# Side-chain swaps in a minibinder against a bacterial SDR oxidoreductase

The target was a bacterial oxidoreductase of the short-chain dehydrogenase/reductase (SDR) family. Its site comprised two strands near the N terminus, the adjoining loops and several neighbouring helices. All structures were computed rather than measured, and every effect described rests on how a structure prediction rated the interface.

Target sequence: MAIPGDIRDETFCGQLVKQAVIGLGGLDILVNNAGRQQFCESIEALTTEDFDATFKTNVYAMFWITKAAIPHLSRDSVIINTSSVQAYEPSEILLDYAQTKAAIVAFTKSLAKQLAPKGIRVNAVAPGPYWTVLQCCGGQPQEKVEKFGANAPLGRPGQPVEIAPLYVTLAAEENSYTSGQVWCSDGGTGTL

Starting binder, 83 residues: SDADVAAFVVIGEPNDEQAEFAVSLIREIRRYLRRKKREADEDKGGKLKFRRNKMLIALGDDDPTEDAWEAIRAVLASGDDDN

Co-folded model of the target and the binder:
């Protein structure tokens, strides 16, 4: 089922989640993967409007969607958030984005503690240089796009199919002792 | 197709990059859950409680595309990818 809608609106997030739970007949797994990213040449060039848009997309939407989902979660349900290596090793050109990805780490760890008594696990994935996460953002300089992922020890960026197993394993019922964690896949850089 | 190993809802306003991620994630979850189901059936010689996973994936960017939703709807309709 596909439900289009603006996740930068709290009321609409509540409506989308309600419709999704009705369509599913319950909820076992929530994946938050919003990712607004723009090139930030300098702090002077970063407008309040752009800063606000990045936080609303990456952080507020995660909060609103997760809050709306909580009543529908039960024991053994899981939440998986998408952070970034930028939360740990920020680039100078991603000033607003990097902050949002650090906020996701804190949200993940704090919520994991709150929900542990209910048997709900909360974790994050921190991707390194992946073709879909960093390569296709229109705000990056062309020269950085051409060198994307070449500095990783594996000598290339990751493919989307290569990050997916982390989400699968974090969602797996057998992985019952993993909560409040950030799992990184960064081509051998060892960022965390 | 054997879509009964998992059920999915995708919400928000994806661009092409987020659609590629969502498509990959859905395919890998289906593929992984099928492998686990087959391995459990072979190993235990019988009954394994295999519940359907009900999954919500939230996506969002400023620049949603029609192609993004087309790709997502296609993977949701196709069921499993055996590749």
């Amino acid at each position: 089922m596909a439900i289009p809608g603006d996740i930068r609106d709290e009321t609409f997030c509540g409506q989308l989640v309600k419709q999704a739970v009705i369509g599913l007949g319950g909820l076992d797994i929530l994946v938050n993967n919003a990712g607004r990213q723009q090139f930030c040449e300098s702090i002077e060039a970063l407008t309040t409007e752009d800063f606000d848009a990045t936080f609303k997309t990456n952080v507020y939407a995660m909060f609103w969607i997760t809050k709306a989902a909580i009543p529908h979660l039960s024991r053994d349900s899981v939440i998986i958030n998408t952070s970034s290596v930028q939360a740990y090793e920020p680039s100078e050109i991603l000033l607003d984005y990097a902050q949002t990805k650090a906020a996701i780490v804190a949200f993940t760890k704090s919520l994991a503690k709150q929900l542990a008594p209910k048997g709900i696990r909360v974790n994050a994935v921190a991707p390194g240089p992946y073709w879909t996460v960093l390569q296709c953002c229109g705000g990056q300089p062309q020269e950085k796009v051409e060198k994307f992922g070449a500095n990783a020890p594996l000598g290339r960026p990751g493919q989307p199919v290569e990050i997916a197993p982390l989400y699968v394993t974090l969602a797996a019922e057998e992985n019952s002792y993993t909560s409040g964690q950030v799992w990184c896949s960064d081509g051998g850089t060892g960022t965390l | 197709s054997d879509a009964d190993v998992a059920a999915f809802v995708v919400i928000g306003e994806p661009n092409d990059e987020q659609a590629e991620f969502a498509v990959s994630l859905i395919r890998e979850i289906r593929r992984y859950l099928r492998r686990k189901k087959r391995e459990a059936d072979e190993d235990k010689g019988g009954k394994l409680k295999f519940r359907r996973n009900k999954m919500l994936i939230a996506l969002g960017d400023d620049d949603p595309t029609e192609d993004a939703w087309e790709a997502i709807r296609a993977v949701l309709a196709s069921g499993d990818d055996d590749n």

Each variant was made from, and compared with, the best design at that point, called the parent. All swaps were in the binder.

## 1. Positions 54 and 73

Swapping K to Q at position 54 and R to P at position 73 sent computed binding sharply down. In the binder's second strand, K54 had formed backbone hydrogen bonds with target D28 and I29, while R73, in its second helix, only grazed the target. The variant could not be placed reliably. Proline may have disrupted the helix, but neither swap was tested alone.

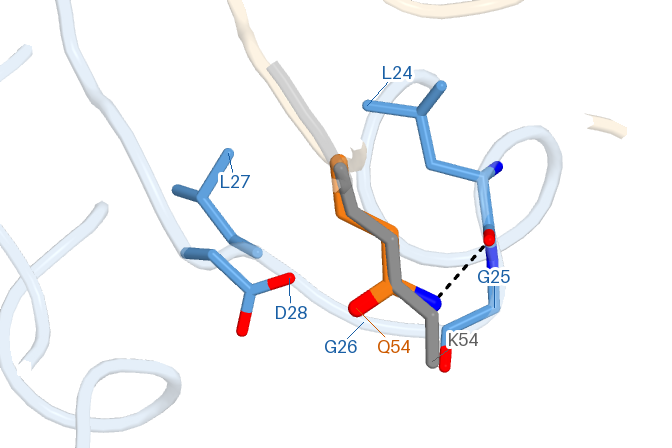
K to Q at position 54 near target L24 to D28, with the old side chain gray, the new one orange and target residues blue. In every panel, a dashed line is a polar contact in that particular model; some don't hold up in repeat predictions, and the text doesn't count them.

## 2. Position 59

The swap of L to H at position 59 was predicted to be severely damaging. This second-strand leucine had rested against target N33. Histidine met target P4 instead, in a shifted pose that cost the binder's first strand contacts with target M1 and I3. A polar ring apparently fitted the original arrangement poorly.

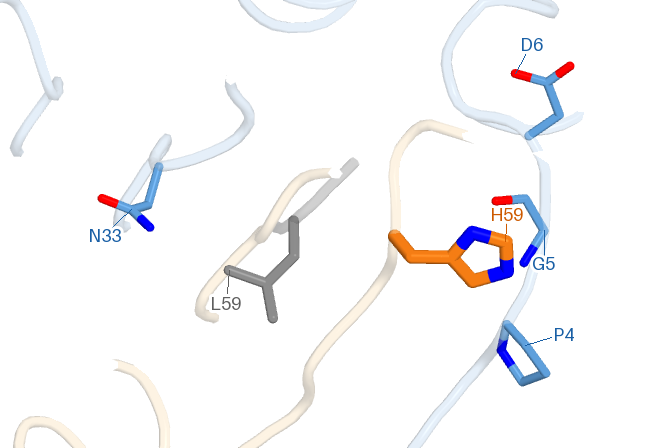
L to H at position 59, with target P4, G5, D6 and N33.

## 3. Position 57

With I to E at position 57, the variant ranked far worse. The second-strand isoleucine had lain against target V31, and no dependable pose emerged with glutamate. Burying a charge beside valine was probably too costly.

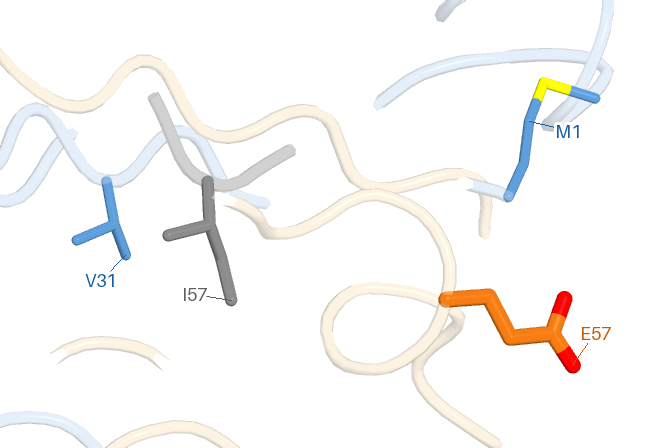
I to E at position 57, laid onto the parent's pose beside target M1 and V31.

## 4. Position 18

Computed binding went down steeply after Q to Y at position 18. From the binder's first helix, glutamine had hydrogen-bonded to the backbone of target N33. Tyrosine touched and bonded to target G35 instead, suggesting that the larger ring could not reproduce a useful polar contact.

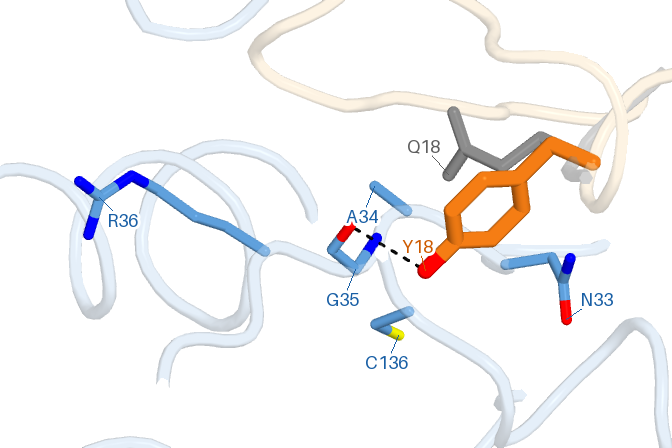
Q to Y at position 18, with target N33 to R36 and C136.

## 5. Position 12

The variant carrying G to N at position 12 was predicted to bind much more weakly. Just beyond the binder's first strand, glycine had made backbone hydrogen bonds with target I3 and G5. Asparagine scarcely reached target G5, and binder F8 lost its pairing with target M1. Glycine's small size or flexibility may have kept the strands aligned.

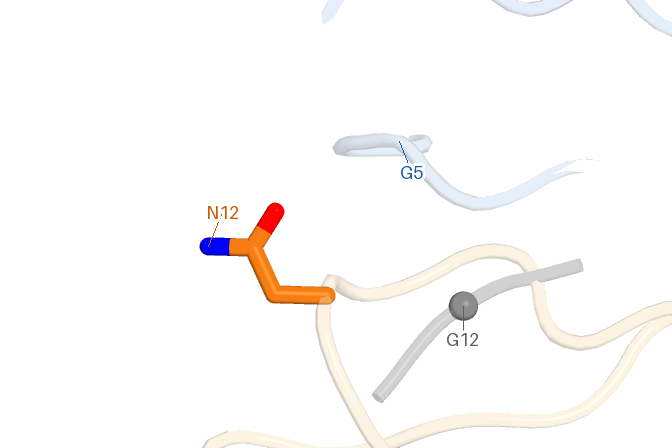
G to N at position 12 near target G5, with the old binder laid onto the new pose.

## 6. Positions 12 and 60

Together, G to S at position 12 and G to T at position 60 ranked far worse than the parent. Serine kept the backbone bond to target G5 but lost that to I3, and the binder's first strand again shed contacts. Threonine, ending the second strand, traded a backbone bond with target G35 for packing against target I7, A34 and T57. Either added side chain could have disturbed the pairing.

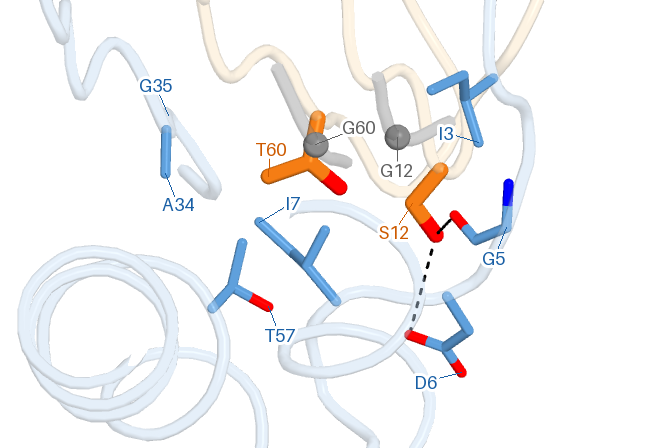
G to S at position 12 and G to T at position 60, with target I3, G5, I7, A34, G35 and T57.

## 7. Positions 12 and 59

Combining G to R at position 12 with L to W at position 59 was predicted to be highly damaging. The parent's residues had contacted target I3, G5 and N33, but the variant's placement was uncertain. Both swaps added bulk at already sensitive positions, and their effects could not be separated.

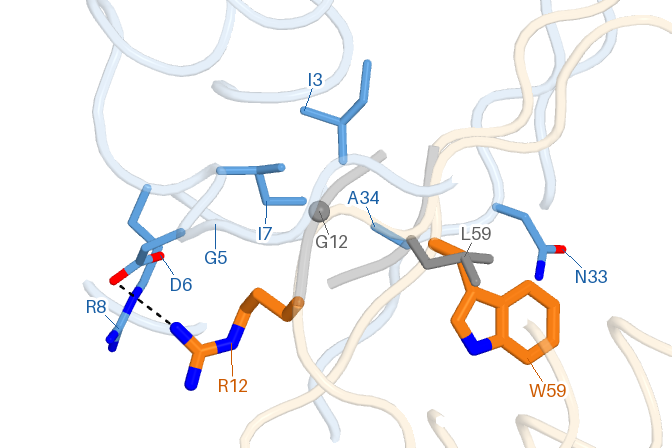
G to R at position 12 and L to W at position 59, with target I3, G5 to R8, N33 and A34.

## 8. Position 56

After L to W at position 56, computed binding went far down. Leucine had nestled against target A20 and L30 while its backbone paired with target I29 and V31. No convincing complex was obtained with tryptophan, which was probably too large for this space.

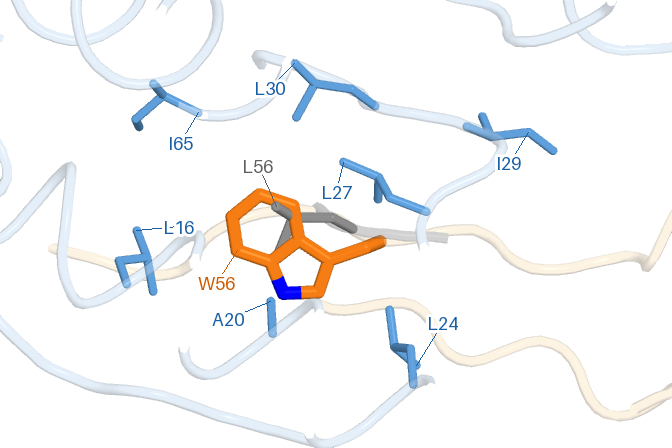
L to W at position 56, among target L16, A20, L24, L30 and I65.

## 9. Positions 13 and 36

A variant with E to I at position 13 and K to E at position 36 was predicted to bind more weakly. Isoleucine preserved the binder loop's contacts with target G5 and D6 and removed a like charge near D6. In the first helix, however, glutamate replaced a salt bridge to target E174 with two neighbouring negative charges. That repulsion was the likelier cause, although it was not isolated.

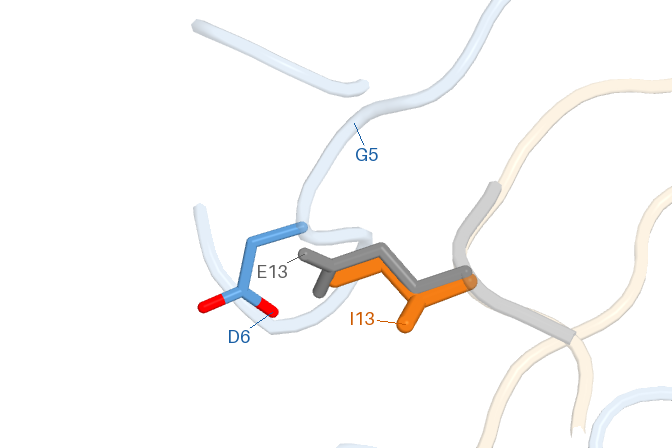
E to I at position 13, with target G5 and D6.

## 10. Position 28

Changing E to L at position 28 was predicted to be advantageous. Glutamate, in the binder's first helix, had sat against target V161 and A164, neither of which could balance its charge. Leucine contacted target A164, P165 and V168, and presumably suited this nonpolar helix face better. This variant became the parent.

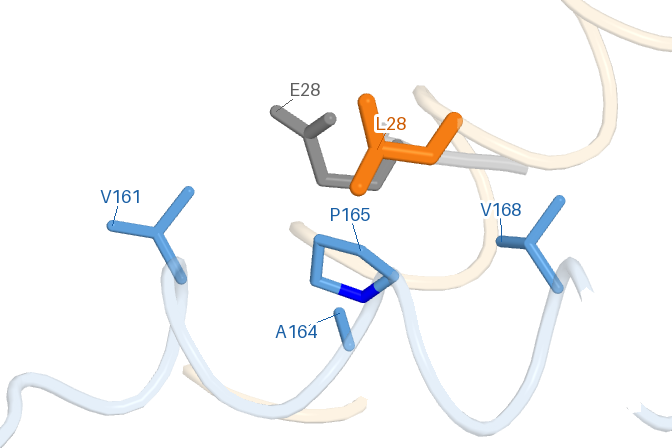
E to L at position 28, with target V161, A164, P165 and V168.

## 11. Position 29

The swap of I to Y at position 29 was predicted to be tolerated, with essentially no change in rank. Tyrosine retained the first helix's contact with target V168 and also reached target I29. There seemed to be room for a ring but no benefit from it, and the swap was not kept.

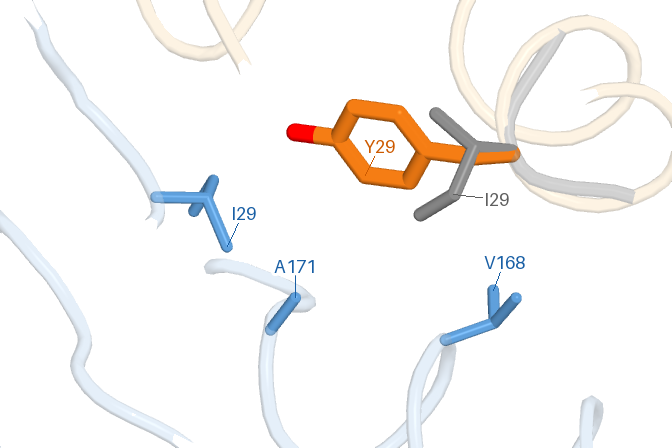
I to Y at binder position 29, with target I29, V168 and A171.

## 12. Positions 17 and 56

With E to N at position 17 and L to Y at position 56, the design ranked far worse. Binder E17, in the first helix, had touched target T132, and binder L56 had fitted against target A20 and L30. The new pose was too uncertain to interpret. Crowding at position 56 would match the tryptophan result, though asparagine may have contributed.

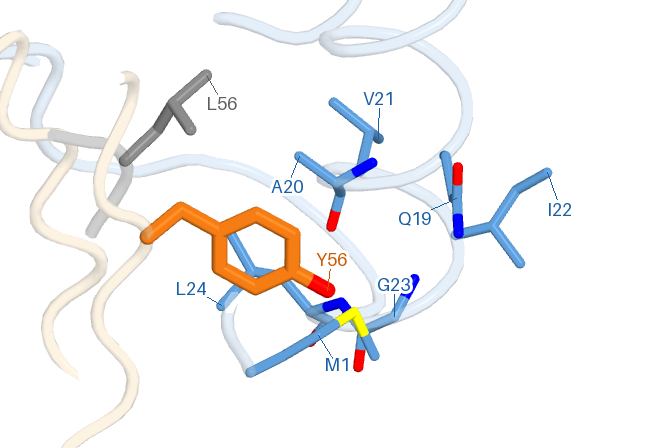
L to Y at position 56, laid onto the parent's pose near target M1 and Q19 to L24.

## 13. Position 36

Computed binding went down with K to N at position 36. Lysine had formed salt bridges with target E173 and E174, whereas the shorter, neutral asparagine held no lasting contact. Binder Y32 also lost its hydrogen bond to target E174. Alongside variant 9, this suggested that the acidic loop favored a long, positive side chain.

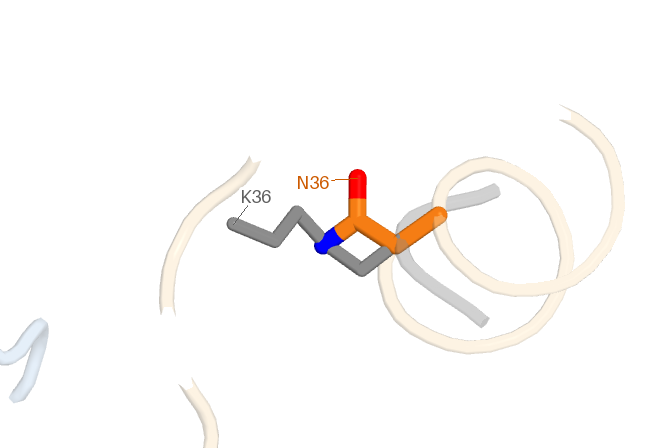
K to N at position 36, with the old binder laid onto the new pose and no target residue near enough to draw.

## 14. Positions 58 and 60

The pairing of A to L at position 58 with G to P at position 60 was predicted to be strongly damaging. Leucine kept the backbone bonds to target V31 and N33 and added contacts with target I7 and N32. Proline touched target A34 but lost the bond to G35, and binder Q18 lost its bond to target N33. Leucine's bulk or proline's rigid backbone, which lacks an amide hydrogen, could have been responsible.

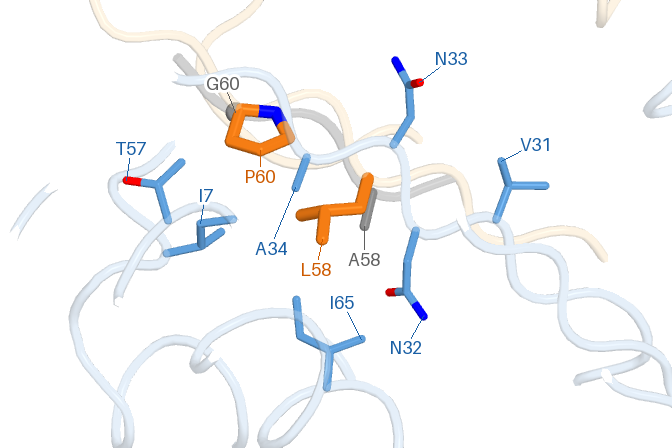
A to L at position 58 and G to P at position 60, with target I7, V31 to A34, T57 and I65.

## 15. Positions 9 and 53

The variant with V to A at position 9 and N to R at position 53 was predicted to bind more tightly. In the first strand, alanine still contacted target M1, A20 and L24, though no longer I3. In the second, asparagine had only brushed target D28 and I29, while arginine lay against D28 and formed a salt bridge with target E173. Better charge matching or an easier strand fit may have helped. Both swaps passed into the new parent.

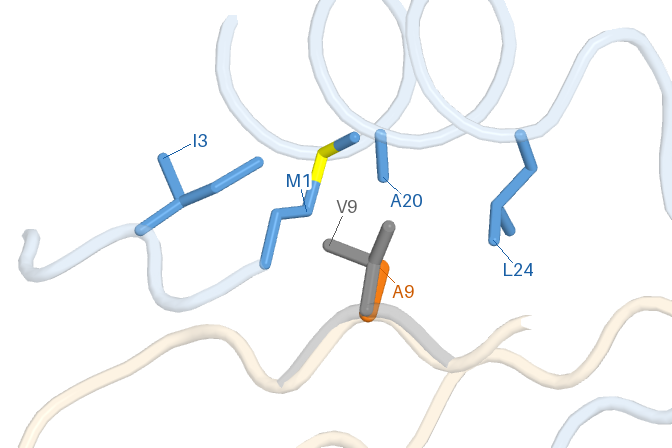
V to A at position 9, with target M1, I3, A20 and L24.

## 16. Positions 29 and 54

Swapping I to F at position 29 and K to A at position 54 left computed binding about level. Phenylalanine, like tyrosine, kept target V168 and added target I29. Alanine lost contacts with target G25 and G26 but preserved the backbone bonds to target D28 and I29, suggesting that the backbone mattered more here than the side chain. The parent was retained.

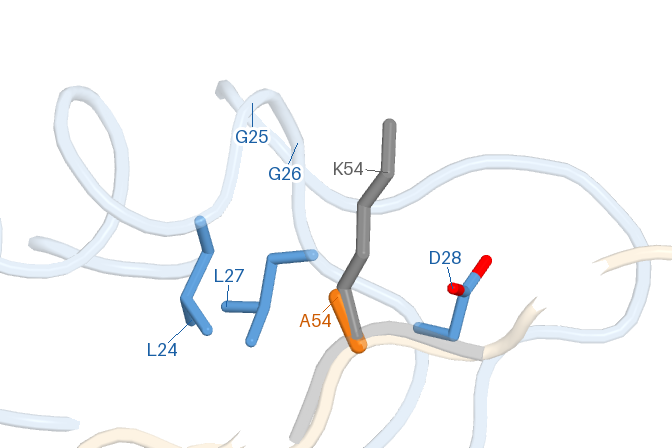
K to A at position 54, with target L24 to D28.

## Final design and target preferences

Variant 15 was the best design and ranked far better than the start. It carried V to A at position 9, E to L at position 28 and N to R at position 53.

Final sequence: SDADVAAFAVIGEPNDEQAEFAVSLIRLIRRYLRRKKREADEDKGGKLKFRRRKMLIALGDDDPTEDAWEAIRAVLASGDDDN

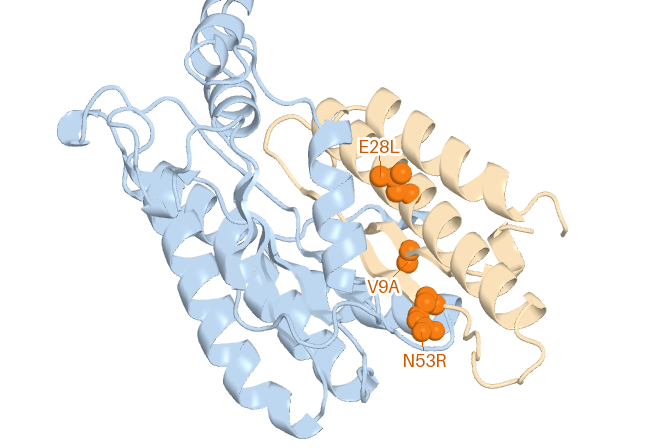
The final complex, with the target pale blue, the binder pale orange and side chains that differ from the start as orange spheres.

The predictions favored backbone pairing of binder residues 8 to 12 with target M1 to G5, and of binder residues 54 to 60 with target D28 to G35. The best binder had glycine at 12 and 60, alanine at 9 and 58, and aliphatic side chains at 56, 57 and 59, although positions 9, 58 and 60 were never changed alone.

In the binder's first helix, the predictions favored glutamine at 18 for a hydrogen bond and leucine at 28 for nonpolar packing. Lysine at 36, and possibly arginine at 53, suited the target's acidic loop. Rings at 29 and alanine at 54 were tolerated. The changes to avoid, by these predictions, were side chains at 12, aromatic rings at 18, 56 or 59, a negative charge at 57 and loss of the positive charge at 36.